Student: The target is an HTH marR-type domain-containing protein from Litorimonas.

Target sequence: MSATETIFAPRLVAVTDCPRPQPKKPSRDRQSRKDSLAFWHRVTLQTVRSDAPDLSARQLAMLMTIYLEDGPHTVRSLAKHLDVTKAAISRATDSLCKIGYIERKPDHRDKRSVILARTSAGIHFLSEFADIIQSERS

Starting nanobody sequence: QVQLVESGGGLVQPRGSLRLSCAASGFTSDILFISWYRQAPGKEREMVSTIFYSDGSTNYSDSVKGRFTISRDNAKNTVYLHMNSLKPEDTAVYYCNALSSSSTPWGQGTQVTVSS

Structure prediction before any mutation:
Amino acid sequence: MSATETIFAPRLVAVTDCPRPQPKKPSRDRQSRKDSLAFWHRVTLQTVRSDAPDLSARQLAMLMTIYLEDGPHTVRSLAKHLDVTKAAISRATDSLCKIGYIERKPDHRDKRSVILARTSAGIHFLSEFADIIQSERS
Amino acid sequence: QVQLVESGGGLVQPRGSLRLSCAASGFTSDILFISWYRQAPGKEREMVSTIFYSDGSTNYSDSVKGRFTISRDNAKNTVYLHMNSLKPEDTAVYYCNALSSSSTPWGQGTQVTVSS
């Protein structure tokens, strides 16, 4: 008897006196995700249309880390930063060196280590990549 | 946004010197690095020199190493290109470019002409 009447009371409290939780902006979240994918799609299309070599996601992330974050950068520090093996970083280093986007320099503090340094070609590539990103924002 | 204005170009004789200036304004704390580029008539634009804002490290193309020096005056938000031992092949329009977190602006360019 009492339990049944208590159930009917919550409807009134939930509707009128407590603000209903606003819908979490998930209605905009779906549209925002489509806009983000469309933006990235345009960026990747322009990248493919360029004369620049294709970079893997790992190579691009590593390259941007070397150029946008403070050094010194080593295979060990990049492996930790990207959370991948040193062997994977070493292979990406070889590829980026071959195309000229980074170069190896001696680490004077540790002769068993090398510093991964910036190059003119890498600077130019990142400046052009940044231009593509800017041109596709709207 | 960041805006860039170049100055200091002109006519100079071979083995002469010039100093170019790239004055930055606006959200200059967003700048990651500034580069000088040049473009000669009928040629592609090429990178000349770069200075990184975080650690002051510099980079030079092989064609200018030992002759050009890039520097920055933090108080004036100005990057300089000191050009020495100028050659006719250095004749070009020189542009500065900034990579910043918000934009990649270019200046309007300044003409450098090396002739005898």

Tutor: Every structure and outcome here is a computed prediction, unconfirmed by experiment.

Student: What would you expect F33P/F52L to do to binding strength?

Tutor: Probably weaken it greatly. Binder F52 in CDR2 rests against target Y67, R118 and I123, while F33 in CDR1 grazes I123 and S127. The variant has no reliable placement. Losing the ring at 52 or constraining the backbone with proline could each be responsible.

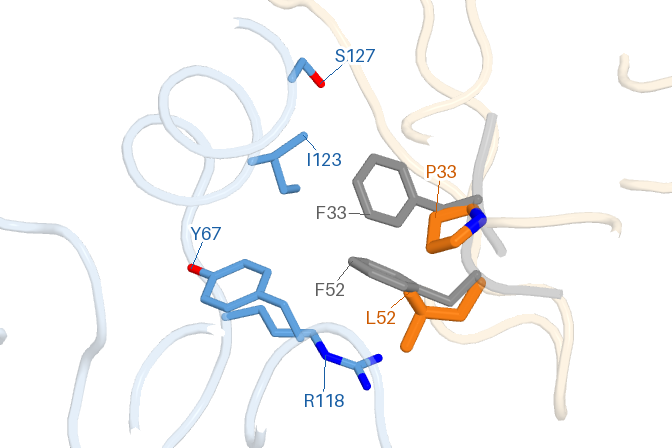
F33P/F52L laid onto the earlier pose, with old side chains gray, new ones orange, and target Y67, R118, I123 and S127 blue. The close-ups each come from a single predicted structure, whose polar contacts are dashed; the text goes by what most predictions agree on, which may be fewer bonds.

Student: I only have budget for variants that improve binding. Does D55G qualify?

Tutor: It doesn't; predicted binding drops sharply. Binder D55 only brushes target R118, so its contacts hardly explain why no convincing complex forms. Glycine may make CDR2 too flexible.

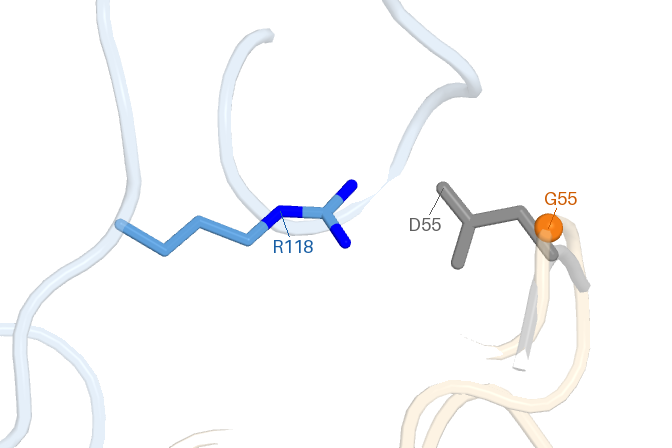
D55G beside target R118.

Student: How does F52Q/L99I affect the favourability of binding?

Tutor: It is predicted to fall steeply, leaving the binder's position uncertain. Glutamine removes the aromatic packing at 52, and isoleucine reshapes a CDR3 side chain that skims target L68, L126 and A130. This trial cannot separate their effects.

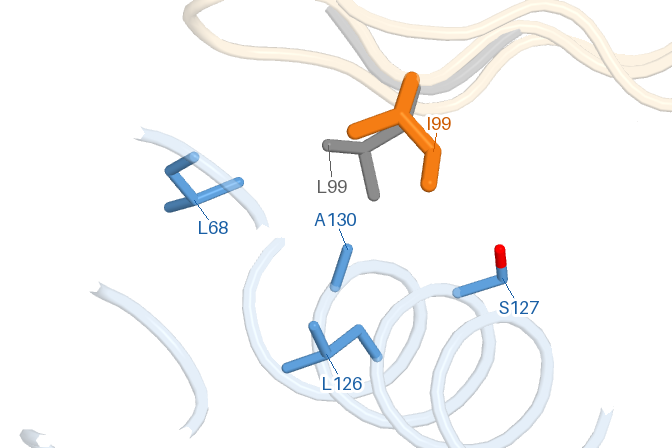
L99I laid onto the earlier pose, near target L68, L126, S127 and A130.

Student: Does the F33Y variant gain or lose affinity?

Tutor: Neither; predicted affinity is about the same. Tyrosine turns glancing contacts into packing against target I123 and a hydrogen bond to S127. That bond may only repay the cost of taking the hydroxyl out of water. F33 stays.

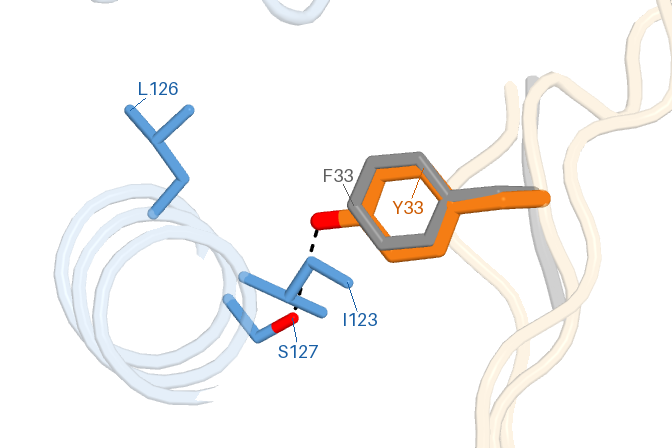
F33Y with target I123, L126 and S127.

Student: Might N97S be expected to bind more poorly?

Tutor: No; modelled binding is similar, and the mutation is not kept. The faint touch of CDR3's N97 on target S127 disappears, as do binder T104's contacts with A130 and D131, suggesting these contribute little here.

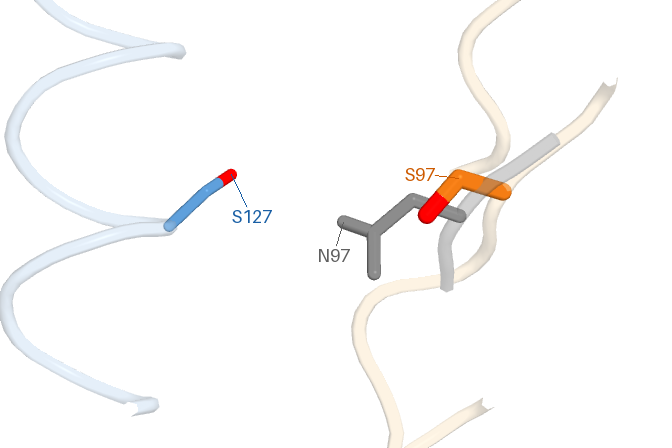
N97S beside target S127.

Student: True or false: compared with the running best, T50W/L99N changes binding very little.

Tutor: False; predicted binding deteriorates badly, with no dependable pose. Binder T50 in CDR2 lies against target I123, where tryptophan may not fit. Asparagine at 99 puts a polar group beside the nonpolar target L68, L126 and A130. Either could do the damage.

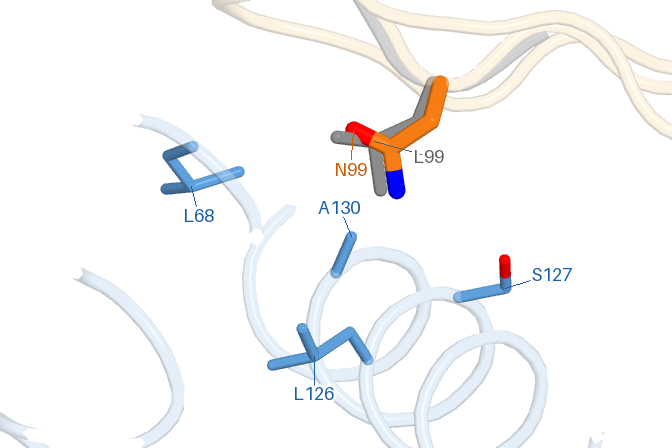
L99N laid onto the earlier pose, near target L68, L126, S127 and A130.

Student: What should F52Y do to binding, if anything?

Tutor: It is predicted to strengthen it, and this becomes the running best. The ring still lies against target R118, though no longer I123, and now hydrogen-bonds to the backbone of Y67. The added hydroxyl plausibly anchors it. Elsewhere, binder M47 gains packing with target H124, while N59 loses its bond to S120 and T104 lets go of A130 and D131.

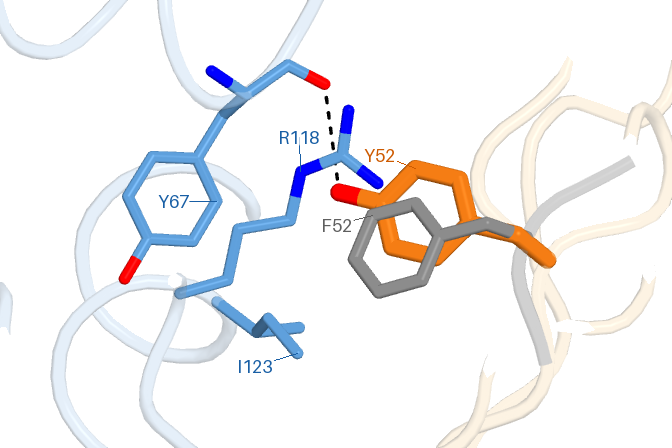
F52Y with target Y67, R118 and I123.

Student: Does S35Y earn a place in my budget?

Tutor: It doesn't; computed binding is far weaker. Binder S35 in CDR1 just reaches target I123, and with tyrosine there is no credible docking. The space is probably too tight for a ring.

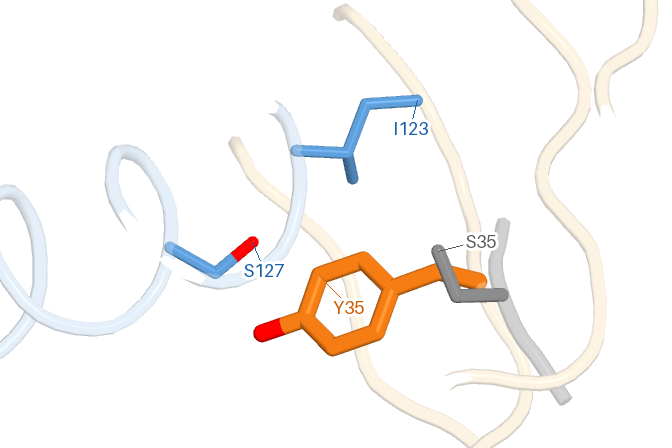
S35Y near target I123 and S127.

Student: What happens to the thermodynamic favourability of binding with T50V?

Tutor: It goes far down in the prediction, and the pose becomes unreliable. Valine is about threonine's size and ought to suit target I123, so the contacts don't explain this. Threonine's hydroxyl may support the binder's own structure.

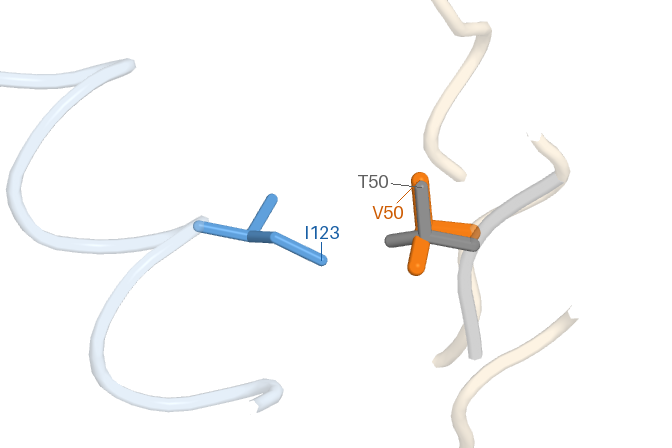
T50V beside target I123.

Student: Tell me whether Y52N gains or loses affinity.

Tutor: It loses much of its predicted affinity and finds no settled position. Asparagine is probably too short to reach the backbone of target Y67, and it has no ring to lay against R118.

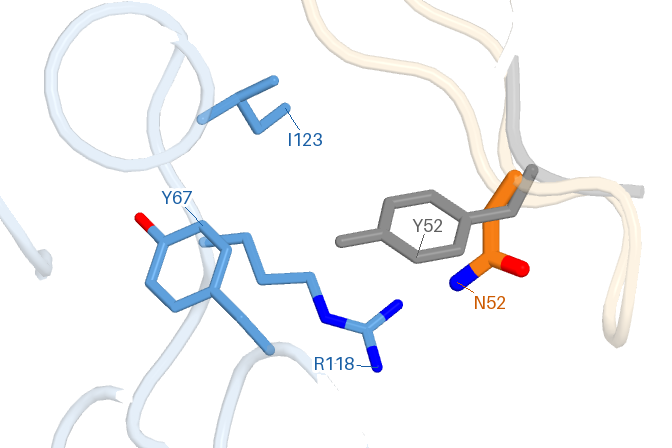
Y52N laid onto the earlier pose, with target Y67, R118 and I123.

Student: Might Y52Q bind more poorly?

Tutor: Yes, much poorer binding is expected, again without a trustworthy pose. Glutamine is longer than asparagine and can hydrogen-bond, but apparently cannot replace tyrosine's flat face against target R118.

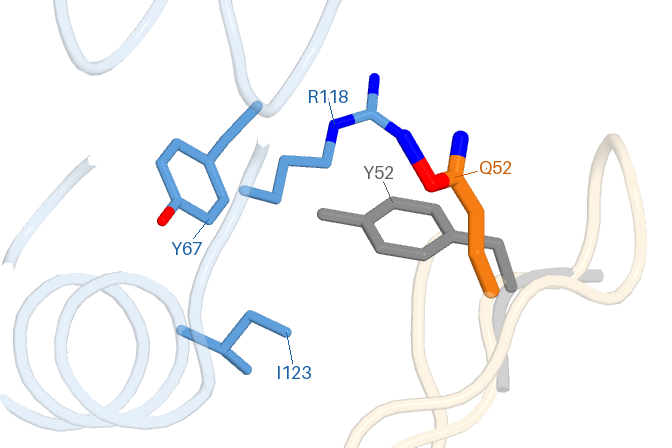
Y52Q with target Y67, R118 and I123.

Student: True or false: N59L/T104S makes little difference to binding.

Tutor: False; predicted binding improves, and both mutations join the running best. Binder N59 in CDR2 hydrogen-bonds to the backbone of target R118 and touches I123. Leucine gives up that bond but nestles against R118, T119 and I123. Neither threonine nor serine at binder 104 holds a steady contact here, so broader nonpolar packing at 59 is a plausible cause, though neither mutation is tested alone.

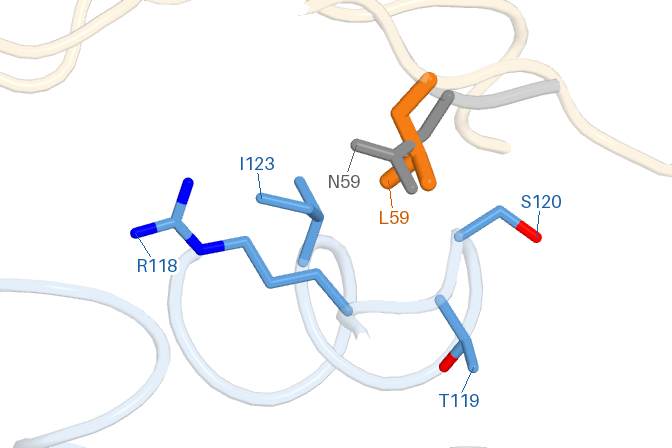
N59L with target R118, T119, S120 and I123.

Student: What would you expect from L32F?

Tutor: Stronger predicted binding, so it is carried forward. Both side chains at this CDR1 position press on target L68. With phenylalanine, binder Y37 gains packing against target S127, N97 hydrogen-bonds to that serine, and the backbone of binder Y60 bonds to target S120. The larger ring may settle the whole binder more snugly.

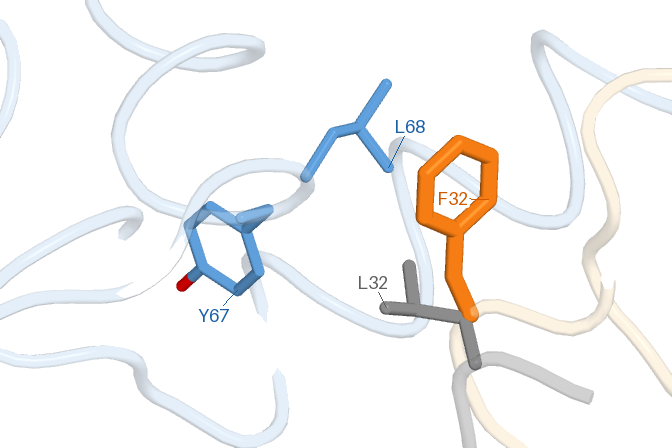
L32F beside target Y67 and L68.

Student: Does L99R/S102D qualify as an improvement?

Tutor: It doesn't; predicted binding plunges, and no clear pose emerges. Binder L99 now sits against target L126 and A130, a nonpolar patch likely to disfavour arginine. Binder S102 bonds to target R137 through its backbone, so aspartate need not add a salt bridge. The blame cannot be divided.

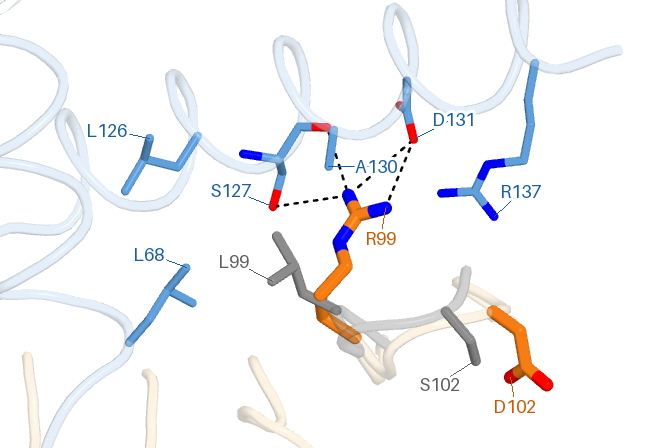
L99R/S102D with target L68, L126, S127, A130, D131 and R137.

Student: How does Y52Q affect the favourability of binding in the current running best?

Tutor: It is computed to fall a long way. Glutamine keeps a hydrogen bond to target R118 but loses the packing there and the bond to Y67's backbone. Binder Y37, M47 and Y60 also lose contacts with target S127, I123 and S120, respectively, suggesting that tyrosine steadies the wider interface.

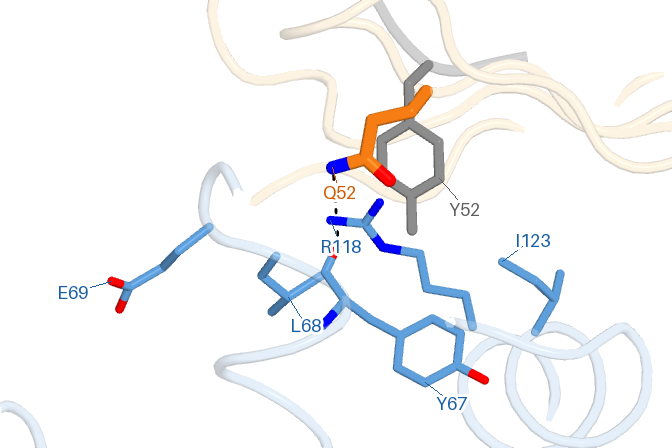
Y52Q with target Y67, L68, E69, R118 and I123.

Student: Does S103P gain or lose affinity?

Tutor: It is predicted to lose a great deal. Either residue only grazes target Q134. Binder Y52 gains packing with target I123, but Y37, T50 and Y60 lose contacts with S127, I123 and S120, respectively. Proline may bend CDR3 and shift the binder.

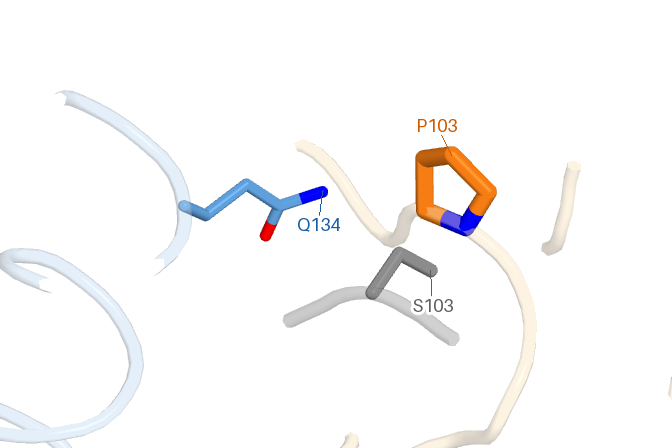
S103P beside target Q134.

Student: Which design is best overall?

Tutor: The one carrying L32F/F52Y/N59L/T104S, which has a confidently modelled interface and is predicted to bind far better than the start.

Its sequence: QVQLVESGGGLVQPRGSLRLSCAASGFTSDIFFISWYRQAPGKEREMVSTIYYSDGSTLYSDSVKGRFTISRDNAKNTVYLHMNSLKPEDTAVYYCNALSSSSSPWGQGTQVTVSS

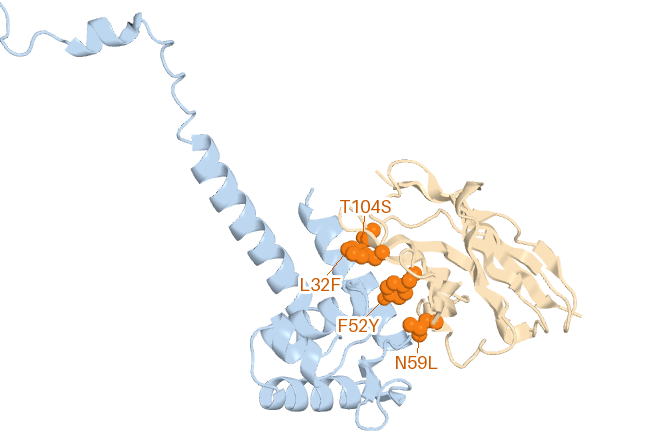
The whole final complex, with the target pale blue, the binder pale orange and the side chains of L32F/F52Y/N59L/T104S as orange spheres.

Student: What does this target want from a binder?

Tutor: The predictions favour an aromatic ring at binder 52, preferably tyrosine, lying against target R118 and bonding to Y67's backbone. They favour phenylalanine at 32 against target L68 and, less certainly, leucine at 59 against R118 and T119.

Along the target's helix, binder F33, M47 and T50 surround I123, and binder L99 covers L126 and A130. Binder Y37 and N97 hydrogen-bond to target S127, W106 to D131, and the backbones of S102 and S104 to R137 and Q134. Binder S54 bonds to D70 in a target loop.

The predictions argue against amide side chains at 52, tyrosine at 35, glycine at 55, proline at 103 and even the modest step to valine at 50. Proline at 33, tryptophan at 50 and replacements for L99 are also suspect, though they appear only alongside other mutations.